# Side-chain replacements in a nanobody against a bacterial cytochrome c domain-containing protein

Target, a bacterial cytochrome c domain-containing protein: MATAWKVGSDIDAWCTRCKMSLGHTILAMVGGRPVRVRCNTCHGEHNYRGPAGADPRKGSWEPREVRERREAKPSVTSWEALLAGKDLSRARKYSAKETYAAEEVIQHPSFGIGLVQEVRGDKIQVAFKADVKTLVHGK

Starting nanobody, numbered sequentially: EVQLVESGGGLVQTGDSLRLSCAASGSIFSRNSMAWFRQAPGKQRELVARVSTTGTTGYADFAKVRFTISRDTAKQTVYLQMSSLRPEDTAVYYCAVIEGLLFYWGQGTQVTVSS

A model of the two together, with the target as the first chain:
Amino acid sequence: MATAWKVGSDIDAWCTRCKMSLGHTILAMVGGRPVRVRCNTCHGEHNYRGPAGADPRKGSWEPREVRERREAKPSVTSWEALLAGKDLSRARKYSAKETYAAEEVIQHPSFGIGLVQEVRGDKIQVAFKADVKTLVHGK
Amino acid sequence: EVQLVESGGGLVQTGDSLRLSCAASGSIFSRNSMAWFRQAPGKQRELVARVSTTGTTGYADFAKVRFTISRDTAKQTVYLQMSSLRPEDTAVYYCAVIEGLLFYWGQGTQVTVSS
Repeated sequence: MATAWKVGSDIDAWCTRCKMSLGHTILAMVGGRPVRVRCNTCHGEHNYRGPAGADPRKGSWEPREVRERREAKPSVTSWEALLAGKDLSRARKYSAKETYAAEEVIQHPSFGIGLVQEVRGDKIQVAFKADVKTLVHGK
Repeated sequence: EVQLVESGGGLVQTGDSLRLSCAASGSIFSRNSMAWFRQAPGKQRELVARVSTTGTTGYADFAKVRFTISRDTAKQTVYLQMSSLRPEDTAVYYCAVIEGLLFYWGQGTQVTVSS
């Protein structure tokens, strides 16, 4: 039973700025429940959120209710929006020997047209219509 | 578990400038491209601009001259600086995280440009 909670007490809570469960100081209570807290780490003040994010194994951190769904499915509109402003006829043929930068369009012999989204050292993350591939470059 | 908070929208006049801001969660911000999209009434949502984790930018044709996307890693914020606004720029502007082919959207901020 939580018998020590009052304004000024420490409490474990989800910090919406730090995105993790951390120690907080209670700033306000209503009806015996904490409602406002200050993160002892980033010093941000926000509404009290339980430490449900303390078990991030499933990412079930939800402030109110889980009625909105993360949009997880790709769509044709998303793919076409991703390529907006690109001249696909000028796609570079993919070769591991070539060096690429983000925002370049490539033509892969197996995967078709792709957009380089990120460059991470000797690898590039390329979005193709069906999925994302990590490819080597500059070899 | 993605949280995006847009701000900076409003009612402005033709020719005005406006800066939109989007605060994102830390790990999501540092690992993914960020973007601005817009949706005018009766139209499909369209890309305005995006920026990679290394700062490389891409723009839709209508935005290349008048709009600038930037990111501030220290503040975990992405910006859209809009200049020389026109009535056709009237739309809800959405911040997005691009994780591969998946788009995660903010709530949007209204920009209205009067003649």

All structures and outcomes below were computed, and none was measured in an assay.

## L101Y

With L101Y applied in CDR3, contact with the target was predicted to weaken. Neither the starting design, which served as the reference, nor this variant could be placed reliably on the target, so contacts did not explain the decline.

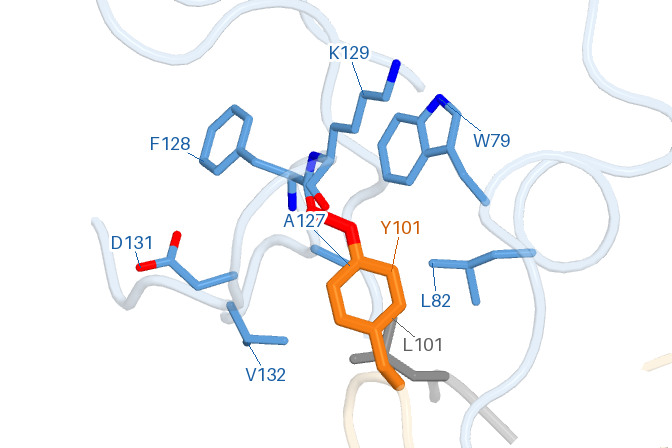
L101Y near target W79, A127 and V132, with the old side chain gray, the new one orange and target residues blue. The close-ups each come from a single predicted structure, whose polar contacts are dashed; the text follows the consensus of the predictions, so the two can differ.

## G100I

The model suggested that G100I hindered recognition of the target. A branched side chain would restrict CDR3 where glycine had allowed flexibility, but with both placements uncertain, this explanation was tentative.

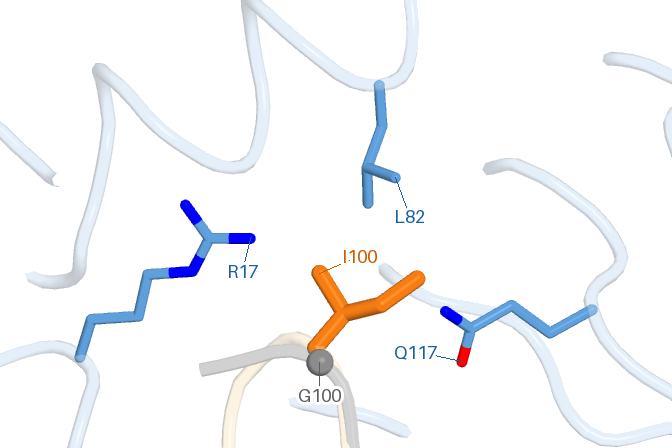
G100I near target R17, L82 and Q117.

## G26Y + R50E + F103Y + Y104L

In silico, the affinity of G26Y + R50E + F103Y + Y104L declined relative to the reference. The replacements spanned all three CDRs and included a charge reversal in CDR2. No dependable binding geometry emerged, and their effects could not be separated.

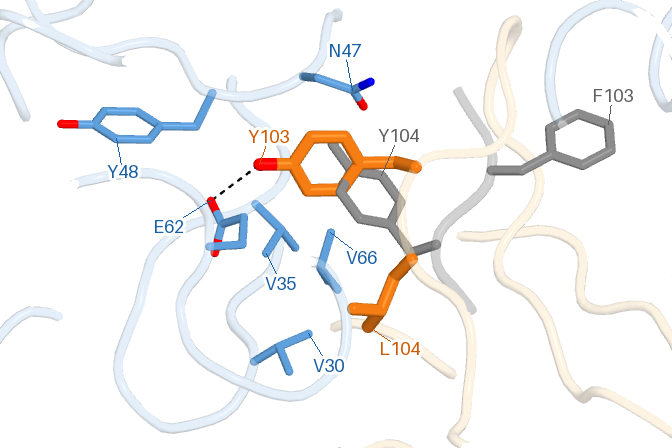
F103Y and Y104L near target V30, V35, N47 and Y48.

## I98T

When I98T was applied, binding was expected to weaken. Threonine kept the branching of this CDR3 residue but was smaller and more polar. Lost hydrophobic surface was a possible cause, although neither model was reliable enough to show it.

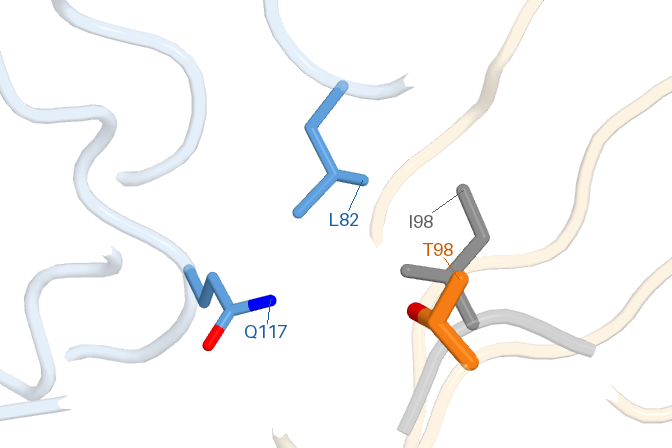
I98T near target L82 and Q117.

## R31K + L102Y

Modelling suggested that R31K + L102Y had little effect on recognition. CDR1 kept its positive charge and CDR3 gained an aromatic ring, yet the binding mode stayed unresolved. The starting design remained the reference.

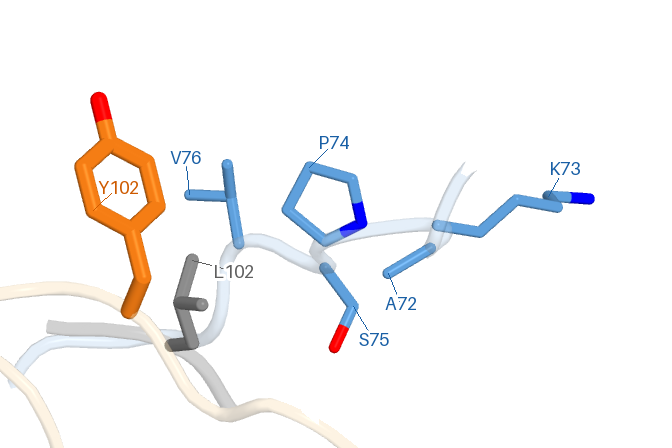
L102Y near target K73, P74, S75 and V76.

## T54S + E99K

The computed affinity of T54S + E99K improved over the reference, and both replacements were carried forward. The nanobody now adopted a defined position, although neither S54 in CDR2 nor K99 in CDR3 touched the target consistently. The benefit may have been indirect, through loop shape or charge, and could not be assigned to either alone.

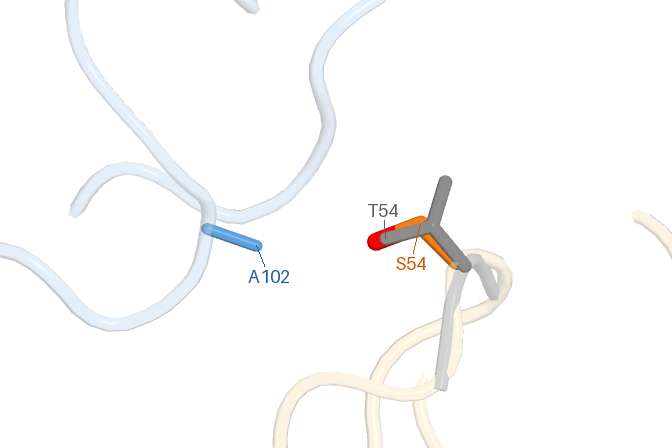
T54S near target A102.

## R31Y + G100Y + L102M + F103M

With R31Y + G100Y + L102M + F103M applied, contact was predicted to weaken sharply. In the reference, the backbones of binder R31, G100 and F103 formed hydrogen bonds with target R120, Q117 and S75, respectively. Binder L102 lay against target V76, and F103 against target T77 and L82. The variant lost its defined placement, perhaps because so many contacting residues changed together.

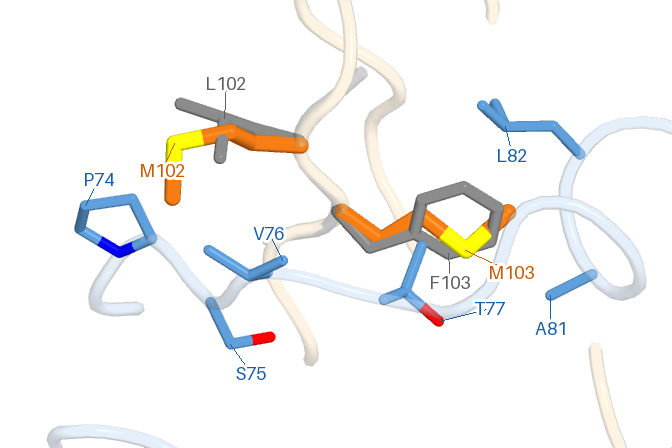
F103M and L102M near target S75, V76, T77 and L82.

## S52N + T53V + I98Y + F103A

The model suggested that S52N + T53V + I98Y + F103A greatly hindered recognition, and it found no reliable placement. Valine lacked the hydroxyl with which binder T53 could hydrogen-bond to target E118, and alanine removed the ring resting on target L82. Binder positions 52 and 98, previously in light contact near target Q117, both grew. Any of these changes could have contributed.

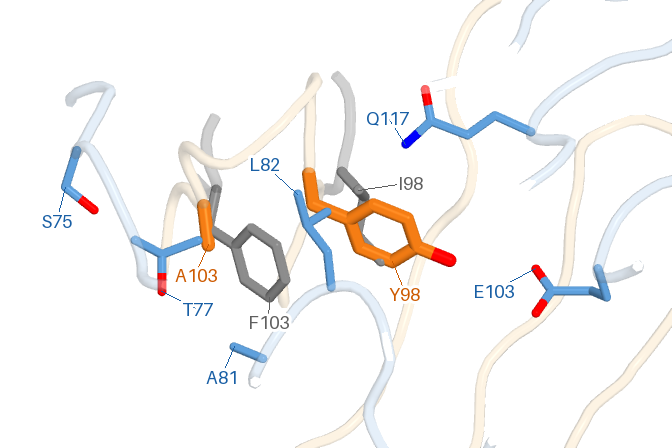
F103A and I98Y near target T77, A81, L82 and Q117.

## S52R + G100N

In silico, the affinity of S52R + G100N fell far below that of the reference, and the binding mode became uncertain. Binder S52 had grazed target A102 and Q117, while the G100 backbone bonded to Q117. Asparagine may have disturbed that backbone geometry, although the long, charged arginine could also have been responsible.

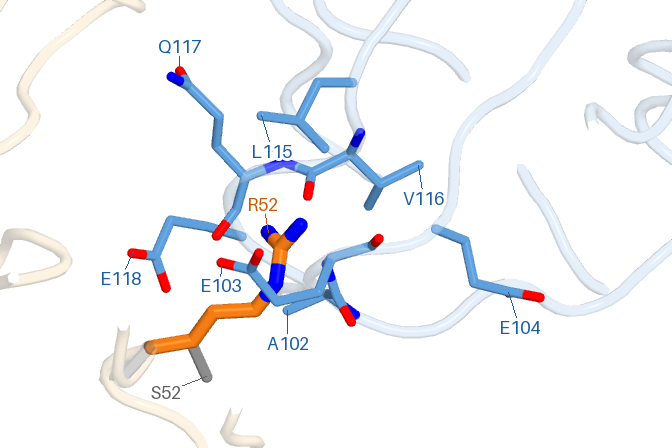
S52R near target A102, E103, Q117 and E118.

## G58A

When G58A was applied in CDR2, contact was expected to strengthen, and this variant became the reference. Glycine had made no stable contact, whereas alanine rested against target E103. The nanobody shifted, separating binder L47 from target A84 and binder Y104 from target K73. The added methyl group, or a stiffer backbone, apparently outweighed those losses.

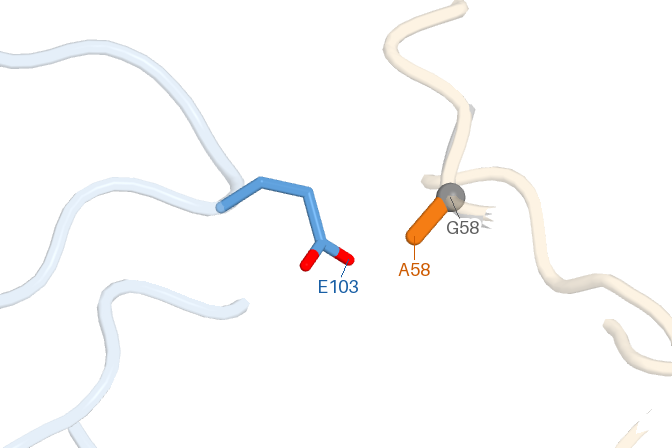
G58A near target E103.

## S54D

Modelling suggested that S54D severely hindered recognition. Serine had lightly touched target A102 and E118, but aspartate kept only the A102 contact. The nanobody moved, and binder L101 lost its packing against target W79. A carboxylate was probably ill suited to the surroundings of the acidic target residues E103 and E118.

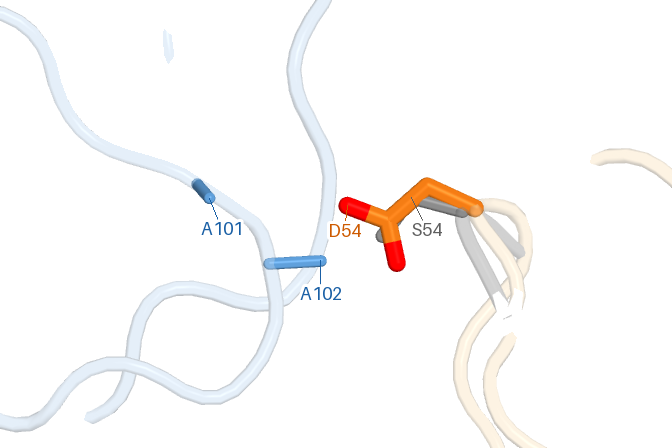
S54D near target A101 and A102.

## T56I + L102R

The computed affinity of T56I + L102R declined relative to the reference. In CDR2, isoleucine met target A102 and E103 as threonine had, and binder position 102 made no lasting contact before or after. An accompanying shift broke the backbone hydrogen bonds from binder R31 to target R120 and from binder S33 to target E118, which may have contributed.

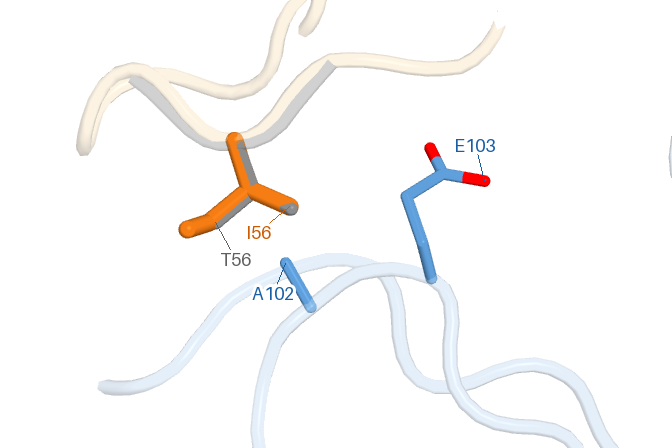
T56I near target A102 and E103.

## I28V + S33T + L102R + Y104E

With I28V + S33T + L102R + Y104E applied, binding was predicted to strengthen, and all four were retained. In CDR1, T33 kept the hydroxyl of serine and preserved its hydrogen bonds to target E118. The other three positions made no persistent contact in either design. The nanobody shifted, but the contacts left the gain unexplained. L102R, unsuccessful alongside T56I, was acceptable in this combination.

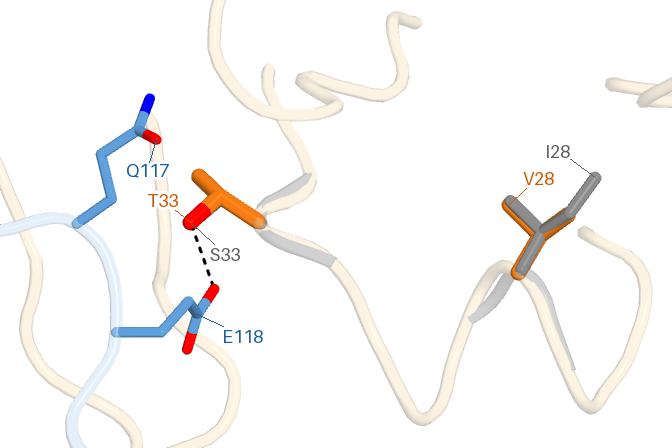
S33T and I28V, with target Q117 and E118.

## S52G + S54K + G100T + R102K

The model suggested that S52G + S54K + G100T + R102K strongly hindered recognition. The nanobody bound differently, with G52 brushing target E103 and K54 lying against target A102 and E103. The backbones of binder T100 and K102 bonded to target S78, and T100 met target A127, but the bond from position 100 to target Q117 disappeared. These new contacts apparently did not compensate for the rearrangement.

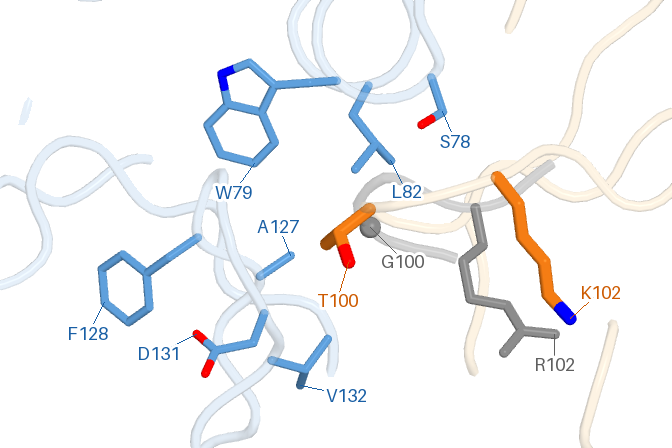
G100T and R102K near target S78, W79, L82 and A127.

## S30N

In silico, the affinity of S30N was on par with the reference, which was kept. Despite some movement of the nanobody, neither polar side chain at this CDR1 position engaged the target consistently, in keeping with the neutral outcome.

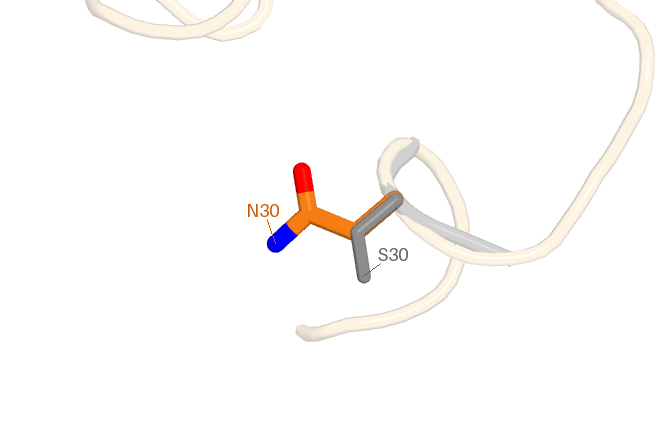
S30N, with no target residue close enough to be drawn.

## S52L + T56I + Y59K

When S52L + T56I + Y59K was applied, contact was expected to strengthen, and the variant became the reference. Where serine had only grazed the target, L52 settled against target E103, probably along its aliphatic portion. Binder I56 kept its E103 contact but left A102, and K59 lightly touched target A84 and G85, where tyrosine had made no stable contact.

As the nanobody shifted, its L47 regained target A84, L101 reached target A127, and K64 bonded to the backbone of target G85. Hydrogen bonds from binder R31 and T33 to target R120 and E118 were lost. Losing such bonds was therefore not always costly, and the gain belonged to the three replacements jointly.

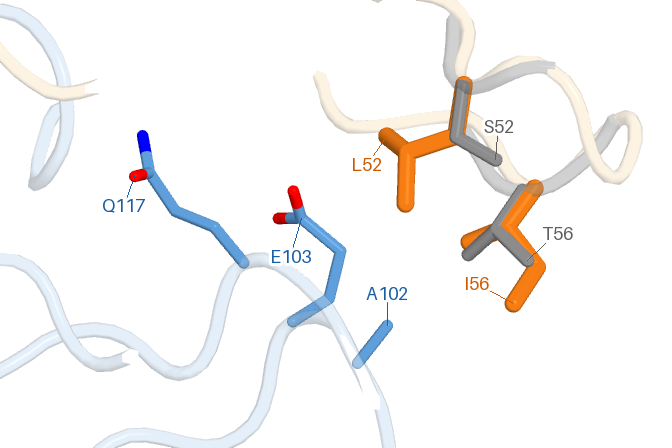
S52L and T56I near target A102, E103 and Q117.

## The resulting design and the target's preferences

Best design overall: EVQLVESGGGLVQTGDSLRLSCAASGSVFSRNTMAWFRQAPGKQRELVARVLTSGITAKADFAKVRFTISRDTAKQTVYLQMSSLRPEDTAVYYCAVIKGLRFEWGQGTQVTVSS

This design carried I28V + S33T + S52L + T54S + T56I + G58A + Y59K + E99K + L102R + Y104E. Its predicted binding was far better than that of the starting nanobody, and its interface was modelled with confidence.

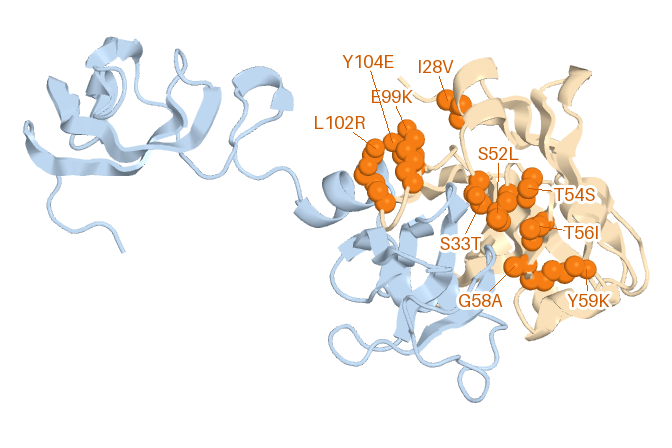
The whole final complex, with the target pale blue, the binder pale orange and side chains differing from the start as orange spheres.

The predictions favored hydrophobic CDR3 side chains against the target helix bearing S78, W79, A81 and L82. Binder I98 and F103 covered L82, while L101 lay between W79 and the strand residues A127, D131 and V132 and bonded through its backbone to S78. Glycine was favored at binder position 100, whose backbone bonded to target Q117. Every variant that altered position 98, 100, 101 or 103 fared worse, although F103 was never replaced alone.

At target E103, the predictions favored a positive charge with aliphatic neighbors: binder R50 formed a salt bridge, and L52 and I56 supplied packing. R50 also bonded to the backbone of target L82, despite lying near the like charge of target K86. Alanine was preferred to glycine at binder position 58. Framework residues F37, Q44, L47 and K64 extended the interface to target A81, V76, A84 and G85, respectively.

The clearest replacement to avoid was aspartate at binder position 54, where small, neutral serine was favored. Lysine there also appeared only in a much poorer combination. Overall, the predictions favored preserving the hydrophobic CDR3 contacts and their glycine while adding nonpolar contact around target E103.